# Substitutions in a minibinder against a Flavobacteriales GAF domain-containing protein

The target is a GAF domain-containing protein from Flavobacteriales.

Target sequence: MLQEAKHQEIQLKAIQIIDKNLSMREKQKAICTLLRSEIRHYDWVGFYMKDAEKDELVLGQFEGEPTGHKRIPFGKGICGEGAIQKRTINVSDVSAVDNYIACSIETKSELVVPIMDGDRFIGQIDVDSHTPSAFNIRDERLLEAICKRLAEYY

Starting binder sequence: NLTRTLEELEELLRKAEESESPEDKYIYSVVFLVAAEEGRGNEEYLKISEKFKELFEKAAKEYEKEKAEQ

Folding the sequences together gives this model.
């Protein structure tokens, strides 16, 4: 109950940010900053956007430790799998996933949510946690609402 | 590619300095974080970005103080 109210408040703040007259990169950065400041176990938050020509994800705005994974082919890692499945992927234990790309040795769980315009994959938000099983349905709903609203501005 | 010109950033800095809203200052600081990334190697962009970082840190302290008083 209290967690549900917290996520709903964060969602409202995020929607207000998305609706402001900001560039898409600025919206992404503000969302990453908001989520990390409000949810302590969101240890890395970033956007990966579909390349205009290639089946690759390109790192957009993020907050957290820098990553070497600036471009990720579709199908590679949890992020690349999300681009193929085009739906929410919630991984409670990244060590149990054969297709895992180690972004950080400290990462234990990962949540990936696509930004979709109908059937068109635009990109995705990627959230890593150092906490195992960090993400539940409330986290999924929060990120899905954010991505749905962001899609309207693409 | 630059999302905002230096002139636009200077105007936003002025608005942020005049605003009493910690939320507005927070939003403007994000604009400058993006500008710093886009303008890497440009001294004027870095300079403006640091001014916004100072405003953000000040606004964050004021927000925490107001929150604690509630």
């Amino acid at each position: 109950m209290l967690q549900e109210a917290k996520h709903q408040e964060i969602q409202l703040k995020a929607i207000q940010i998305i609706d402001k007259n900001l560039s898409m990169r600025e919206k992404q950065k503000a969302i990453c900053t908001l989520l990390r400041s409000e949810i302590r176990h969101y240890d890395w938050v970033g956007f990966y956007m579909k390349d205009a020509e290639k089946d690759e994800l390109v790192l957009g705005q993020f907050e957290g430790e820098p990553t070497g994974h600036k471009r990720i082919p579709f199908g590679k890692g949890i992020c690349g799998e999300g681009a193929i499945q085009k739906r929410t992927i919630n991984v409670s234990d990244v060590s149990a996933v054969d297709n895992y790309i180690a972004c950080s040795i400290e990462t234990k769980s990962e949540l990936v949510v696509p930004i979709m315009d109908g059937d068109r994959f635009i990109g995705q938000i990627d959230v890593d946690s150092h906490t195992p099983s960090a993400f539940n349905i409330r986290d999924e709903r929060l990120l899905e609402a954010i991505c749905k609203r962001l899609a309207e501005y693409y | 590619n630059l999302t905002r010109t230096l002139e636009e950033l200077e105007e936003l800095l002025r608005k942020a300095e005049e605003s009493e809203s910690p939320e507005d200052k927070y939003i403007y600081s994000v604009v400058f974080l993006v500008a710093a990334e886009e303008g890497r190697g440009n001294e004027e962009y870095l300079k403006i970005s640091e001014k916004f970082k100072e405003l953000f840190e000040k606004a964050a302290k004021e927000y925490e103080k107001e929150k604690a008083e509630q």

All structures and binding outcomes described here are computed predictions, not measurements.

## 1. R4N, Y26N and V34Y

Binder Arg4, in a loop, forms a salt bridge with target Glu26. On the binder's second helix, Tyr26 rests on target Thr33 and hydrogen-bonds to the Leu34 backbone, while Val34 lies against target Arg25, Glu26 and Lys29. The model says these substitutions greatly weaken the interface. The mutant cannot be placed reliably; lost charge at position 4 and crowding at 34 are both plausible causes.

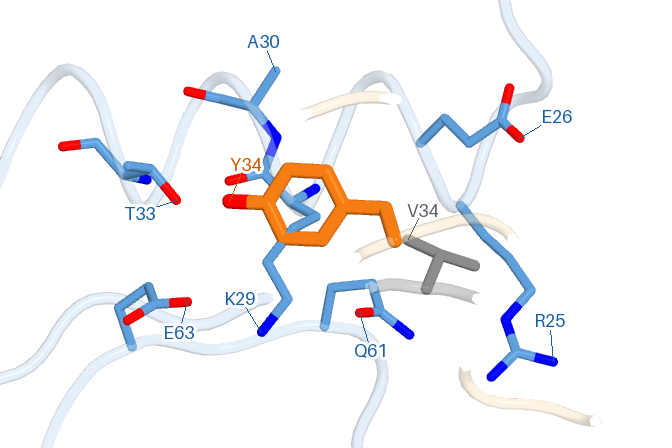
V34Y overlaid on the earlier pose, with the old side chain gray, the new one orange and target residues, including Arg25, Glu26 and Lys29, blue. These views use one predicted model apiece and draw its polar contacts as dashes; only those that persist from model to model count as bonds in the text.

## 2. R4Q and Y26V

The starting design remains the running best, with Arg4 paired to target Glu26 and Tyr26 on target Thr33. For this mutant, predicted affinity declines steeply, and the pose is uncertain. Glutamine cannot form a salt bridge, and valine may be too short to replace the ring.

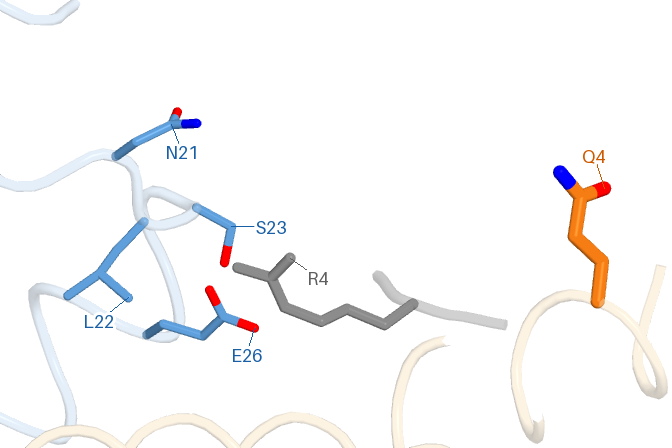
R4Q overlaid on the earlier pose, near target Ser23 and Glu26.

## 3. T3H, Y26W and V31R

Binder Thr3 grazes target Ser23, Arg25 and Glu26, Tyr26 meets target Thr33 and Leu34, and Val31, on the second helix, contacts target Glu26. The thing to know about this combination is that it sharply weakens the predicted interaction. No dependable pose emerges. Arginine could in principle pair with the glutamate, but all three replacements are larger and may not fit.

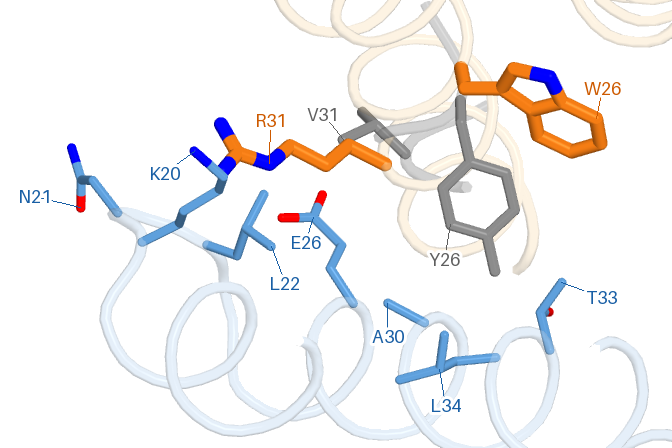
Y26W and V31R overlaid on the earlier pose, with target Glu26, Thr33 and Leu34.

## 4. V30A and E38A

On the binder's second helix, Val30 sits against target Glu26, Lys29 and Ala30, and Glu38 forms a salt bridge with target Arg25. The predicted effect of shortening both is that binding gets weaker. The mutant has no trustworthy pose. Removing the charge pair is a reasonable explanation, although V30A is not tested alone.

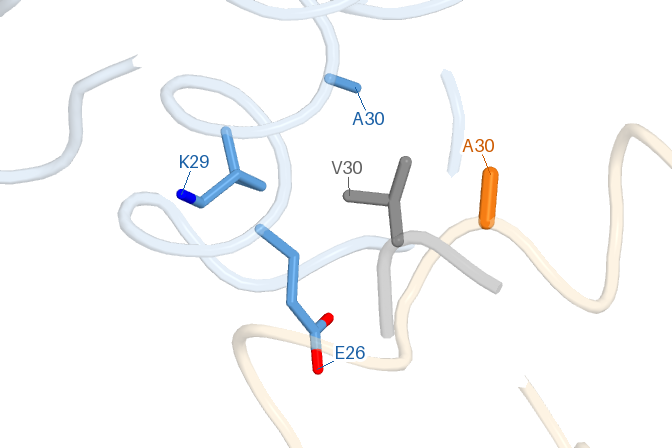
V30A overlaid on the earlier pose, facing target Glu26, Lys29 and Ala30.

## 5. T3F, V31N and E37Q

Binder Thr3 skirts the interface and Val31 touches target Glu26. Glu37, on the second helix, makes a salt bridge with target Lys29 and a hydrogen bond to Gln61, on a target strand. The model predicts a much weaker interface and leaves the binder's position unresolved. Neutralizing Glu37 and making position 31 polar may each contribute.

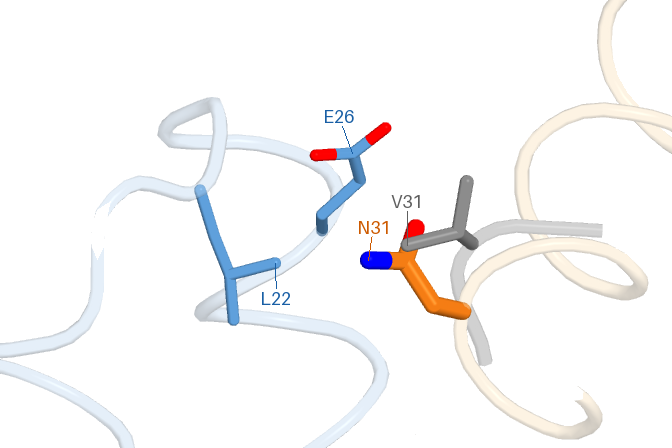
V31N overlaid on the earlier pose, beside target Leu22 and Glu26.

## 6. T3I and E37D

Binder Thr3 lies at the edge of target Arg25 and Glu26, while Glu37 reaches target Lys29 and Gln61. For this pair, computed affinity falls heavily, with no reliable pose. Aspartate keeps the charge but is one carbon shorter, so it may miss its partners; isoleucine may also suit the polar edge poorly.

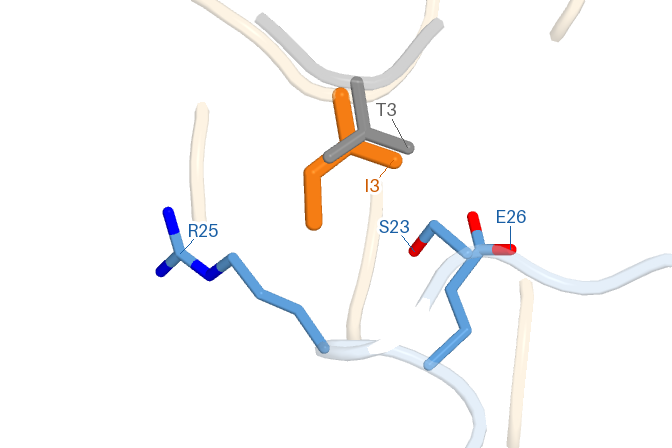
T3I overlaid on the earlier pose, near target Ser23, Arg25 and Glu26.

## 7. E23A and V34L

Binder Glu23, early in the second helix, only brushes target Gln16, whereas Val34 nestles against target Arg25, Glu26 and Lys29. These substitutions are predicted to weaken the interaction severely. The modelled placement is doubtful. Leucine is still hydrophobic, so any harm at position 34 probably comes from its length or shape.

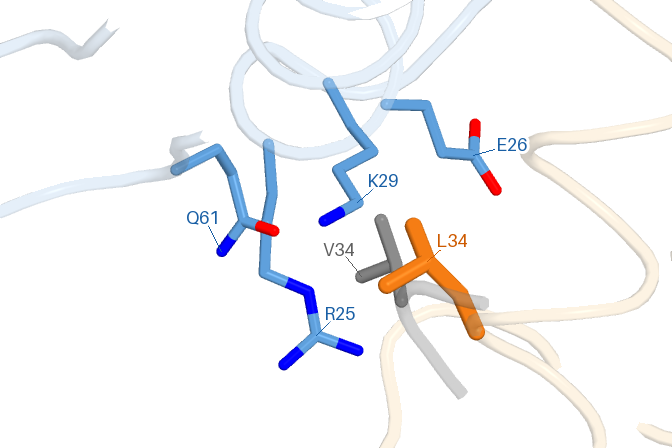
V34L with target Arg25, Glu26, Lys29 and Gln61.

## 8. I27K and V31I

Binder Ile27, on the second helix, leans on target Lys20 and Leu22, and Val31 on target Glu26. The expected effect is that binding gets far weaker, and no clear pose is found. Lysine would bring a positive charge close to target Lys20, which may matter more than the extra carbon at position 31.

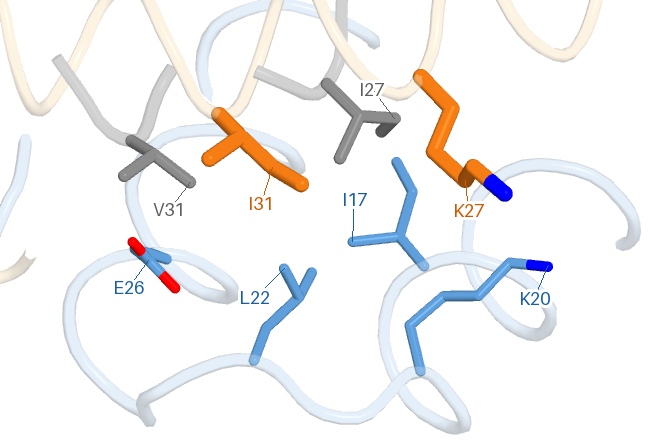
I27K and V31I with target Ile17, Lys20, Leu22 and Glu26.

## 9. V30P, V31L and E38H

Binder Val30 and Val31 both touch target Glu26, and Glu38 pairs with target Arg25. The model says the interface weakens greatly, and it cannot settle on a pose. Proline lacks the backbone amide hydrogen that a helix needs and may distort it, while histidine gives up the negative charge.

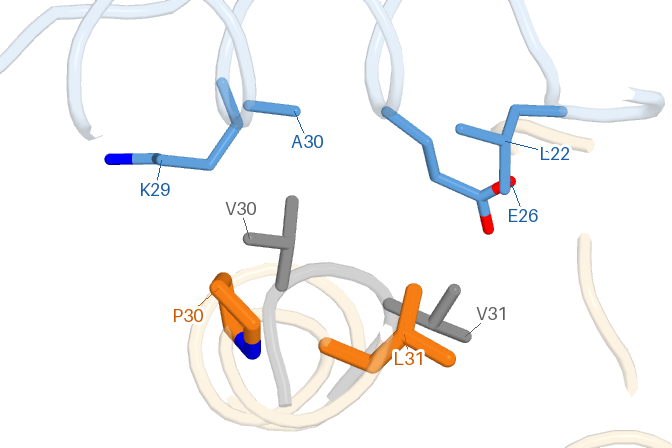
V30P and V31L overlaid on the earlier pose, with target Glu26, Lys29 and Ala30.

## 10. I27D and V34H

Binder Ile27 contacts target Lys20 and Leu22, and Val34 contacts target Arg25, Glu26 and Lys29. For this mutant, predicted affinity drops sharply and the placement is unreliable. Since neither charge has helped at position 27, nonpolar contact may be what counts there, though histidine could also crowd position 34.

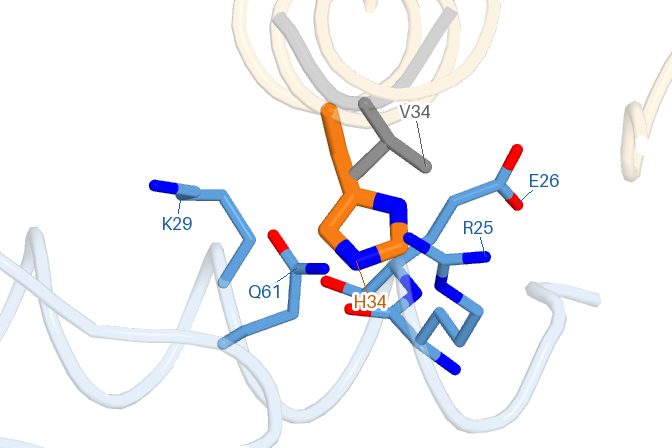
V34H overlaid on the earlier pose, with target Arg25, Glu26 and Lys29.

## 11. Y26P, V34K and Y63H

Binder Tyr26 meets target Thr33 and Leu34, and Val34 lies by target Arg25 and Lys29. Tyr63, on the third helix, has no lasting target contact. Together the substitutions greatly weaken the predicted interaction, leaving no credible pose. Proline may disrupt the second helix, and lysine would sit beside two positive target residues.

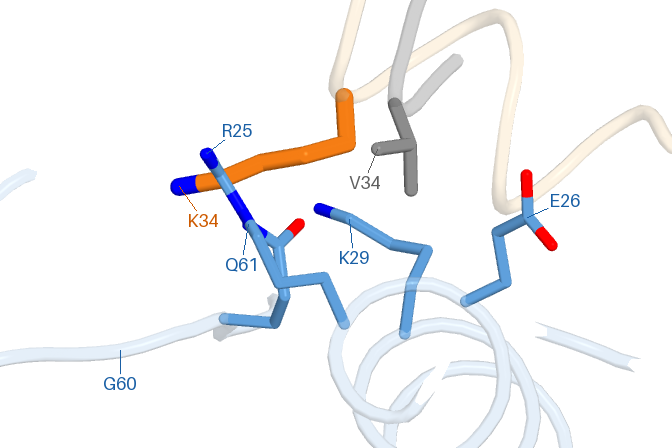
V34K overlaid on the earlier pose, with target Arg25, Glu26 and Lys29.

## 12. E23L and Y63R

Still in the starting design, binder Glu23 grazes target Gln16 and Tyr63 makes no persistent contact. The predicted effect of this pair is that binding gets stronger, and the mutant becomes the running best.

Leu23 settles against target Gln16 and Ile17, while Arg63 has no steady partner. Binder Asp24 gains a salt bridge with target Lys20, and Tyr26 gains side-chain contact with target Leu34. Leucine plausibly covers nonpolar surface that glutamate suits poorly, but the two substitutions are not separated.

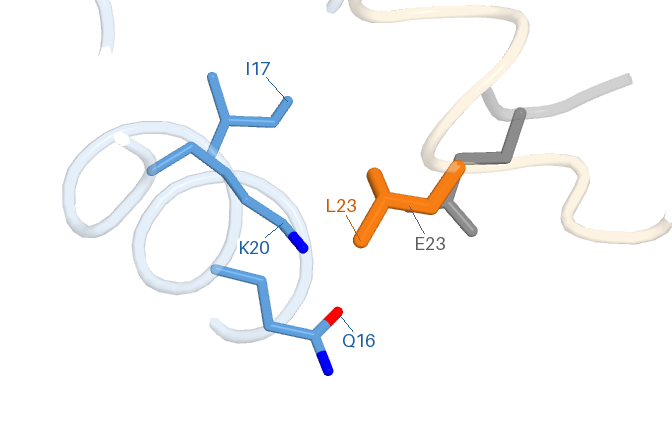
E23L with target Gln16, Ile17 and Lys20.

## 13. V30T and V31H

In the new running best, binder Val30 touches target Lys29 and Ala30, and Val31 touches target Glu26. The model predicts a far weaker interface and gives no firm pose. Both substitutions put polar groups into close contacts, where they may lose water without finding hydrogen-bond partners.

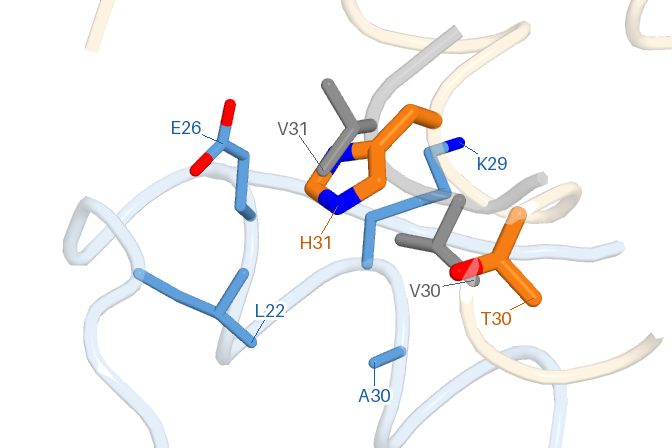
V30T and V31H overlaid on the earlier pose, with target Glu26, Lys29 and Ala30.

## 14. N1S, V30G and L33A

Binder Asn1, at the chain's start, skims target Arg25. Val30 lies on target Lys29 and Ala30, and Leu33, also on the second helix, on Lys29. For this mutant, predicted affinity improves, and all three substitutions enter the running best.

Ser1 has no stable contact, Gly30 only grazes target Glu26, Lys29 and Ala30, and Ala33 still meets Lys29. Binder Leu23 gains target Lys13, while Tyr26 gains target Ser37 and a hydrogen bond to target Glu38. Tyr26 also leaves target Ile17 and the Ala30 backbone, and binder Asp24 loses its salt bridge. Smaller side chains may let the helix seat differently, although V30A brought no predicted gain when paired with E38A.

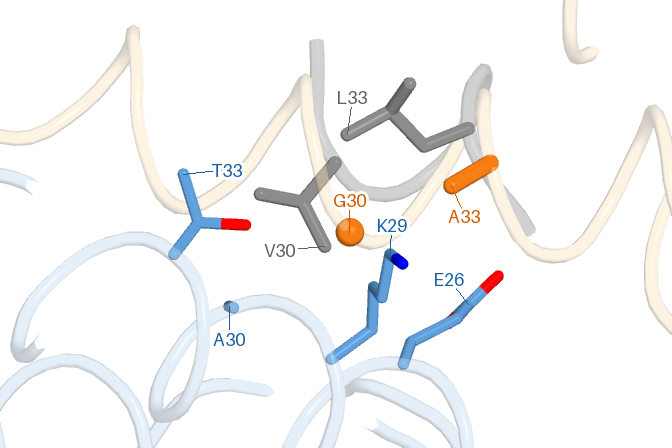
V30G and L33A with target Glu26, Lys29, Ala30 and Thr33.

## 15. Y28W, G30V and R63Y

Binder Gly30 lightly touches target Glu26, Lys29 and Ala30; Tyr28, on the second helix, and Arg63 have no consistent contact. The thing to know here is that the predicted interaction becomes much weaker.

Trp28 and Tyr63 find no steady partners, while Val30 again presses on target Lys29 and Ala30. The binder's Asp24 salt bridge returns, as do Tyr26's contacts with target Ile17 and the Ala30 backbone. However, Leu23 loses target Lys13 and Ile17, and Tyr26 loses target Ser37. Valine may push the helix back toward its earlier seating.

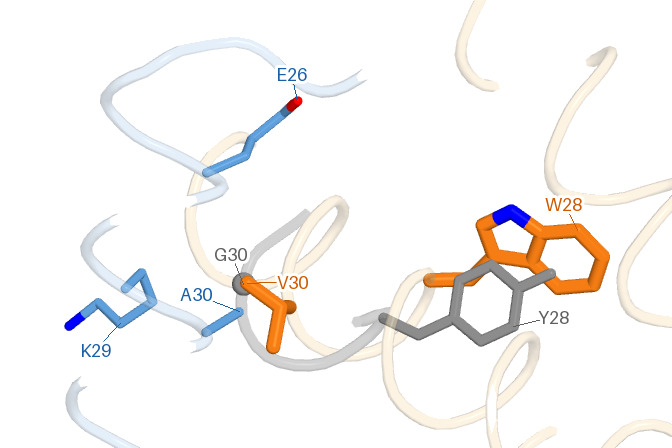
G30V and Y28W with target Glu26, Lys29 and Ala30.

## 16. G30V, F32Y and R63Y

The running best again supplies Gly30, grazing target Glu26, Lys29 and Ala30. Neither Phe32, on the second helix, nor Arg63 holds a target contact. The computed effect is that binding gets much weaker.

Neither new tyrosine engages the target. Binder Val30 and Val34 meet target Lys29 and Asp24 regains target Lys20, but Leu23 and Tyr26 suffer the same losses as in the preceding mutant. This repetition points toward the shared G30V and R63Y, without distinguishing between them.

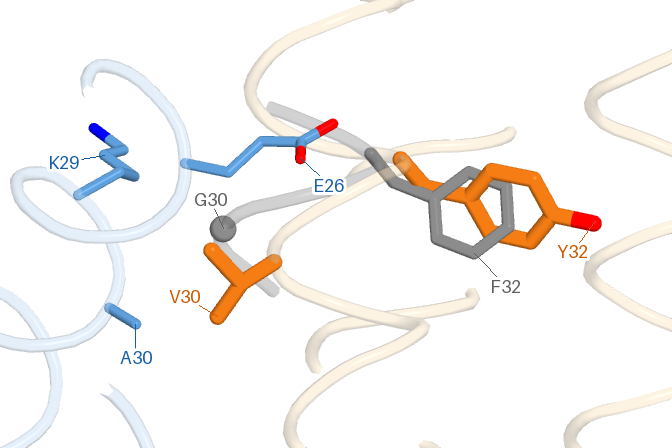
G30V and F32Y with target Glu26, Lys29 and Ala30.

## 17. L23F, I27Q and E38L

Binder Leu23 lies against target Lys13, Gln16 and Ile17, Ile27 against target Lys20 and Leu22, and Glu38 pairs with target Arg25. The model says the interface weakens drastically, with no convincing pose. The lost salt bridge, a polar residue at 27 and a bulky ring at 23 could all contribute.

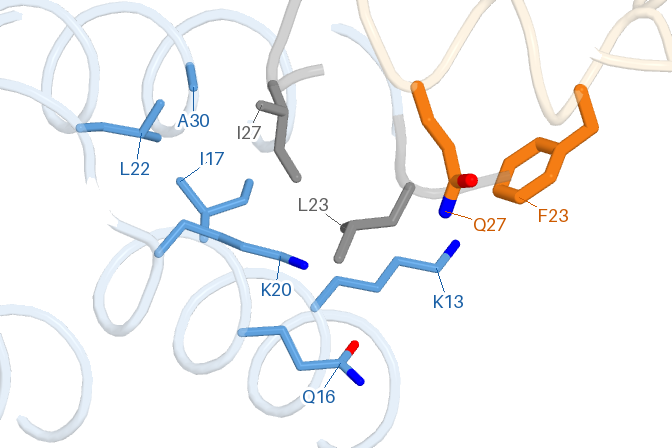
I27Q and L23F overlaid on the earlier pose, with target Lys13, Ile17, Lys20 and Leu22.

## 18. R4K and Y26L

Binder Arg4 pairs with target Glu26. Tyr26 spans target Thr33, Leu34, Ser37 and Glu38, hydrogen-bonding to the last. For this mutant, predicted affinity improves, and both substitutions are kept.

Lys4 preserves the salt bridge, unlike the neutral residues tried earlier, and Leu26 retains only target Thr33. The pose shifts: binder Leu23 trades target Gln16 and Ile17 for target Glu38, Ile27 trades target Lys20 for Ile17, and Asp24 pairs with target Lys13. Leucine, compact and well suited to helices, may permit this rearrangement, though its effect is not isolated.

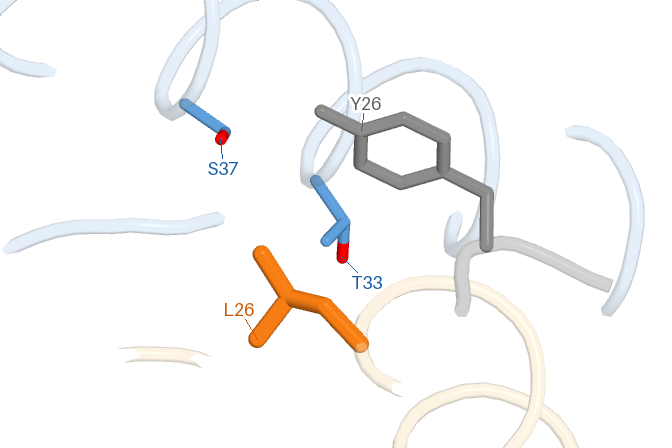
Y26L with the old binder overlaid on the new pose, beside target Thr33 and Ser37.

## The resulting design

The last mutant is the best overall, carrying N1S, R4K, E23L, Y26L, V30G, L33A and Y63R. Its interface is modelled with confidence, and its predicted binding is far stronger than that of the starting design.

Final binder sequence: SLTKTLEELEELLRKAEESESPLDKLIYSGVFAVAAEEGRGNEEYLKISEKFKELFEKAAKEREKEKAEQ

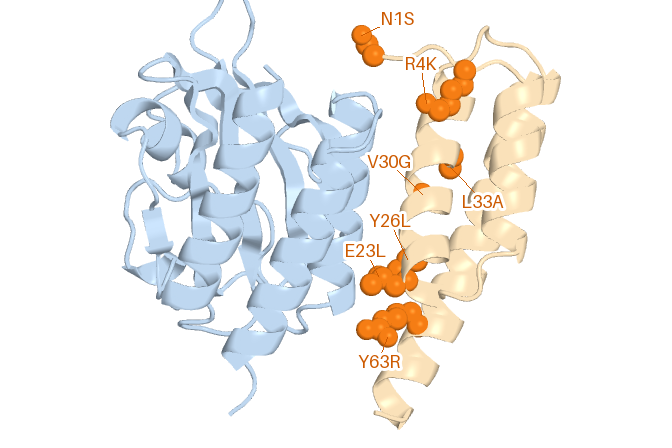
The final complex, with the target pale blue, the binder pale orange and side chains that differ from the start as orange spheres.

## What the target wants from a binder

The predictions favor a largely nonpolar helical face. Binder Leu23 covers target Leu34 and Glu38, Leu26 meets Thr33, and Ile27 contacts Ile17, Ala30 and Leu34. Binder Val31 sits on target Glu26 and Ala30, and Val34 on Lys29. Small residues are favored at binder positions 30 and 33, and the aromatic Tyr28 and Phe56 add contacts with target Lys20 and Thr33, respectively.

Around this face, the predictions favor complementary charges: binder Lys4 with target Glu26, Asp24 with Lys13, Glu38 with Arg25, and Arg63 with target Glu38. Binder Lys67 also hydrogen-bonds to the target Ser37 backbone. Glu37 is worth retaining provisionally, since both mutants replacing it fare badly, although it is not among the final contacts.

The predictions disfavor proline in the second helix, polar or charged residues at 27, larger or polar replacements for Val31 and Val34, and loss of charge at binder positions 4 and 38. Because every mutant combines substitutions, these preferences remain inferences about individual positions.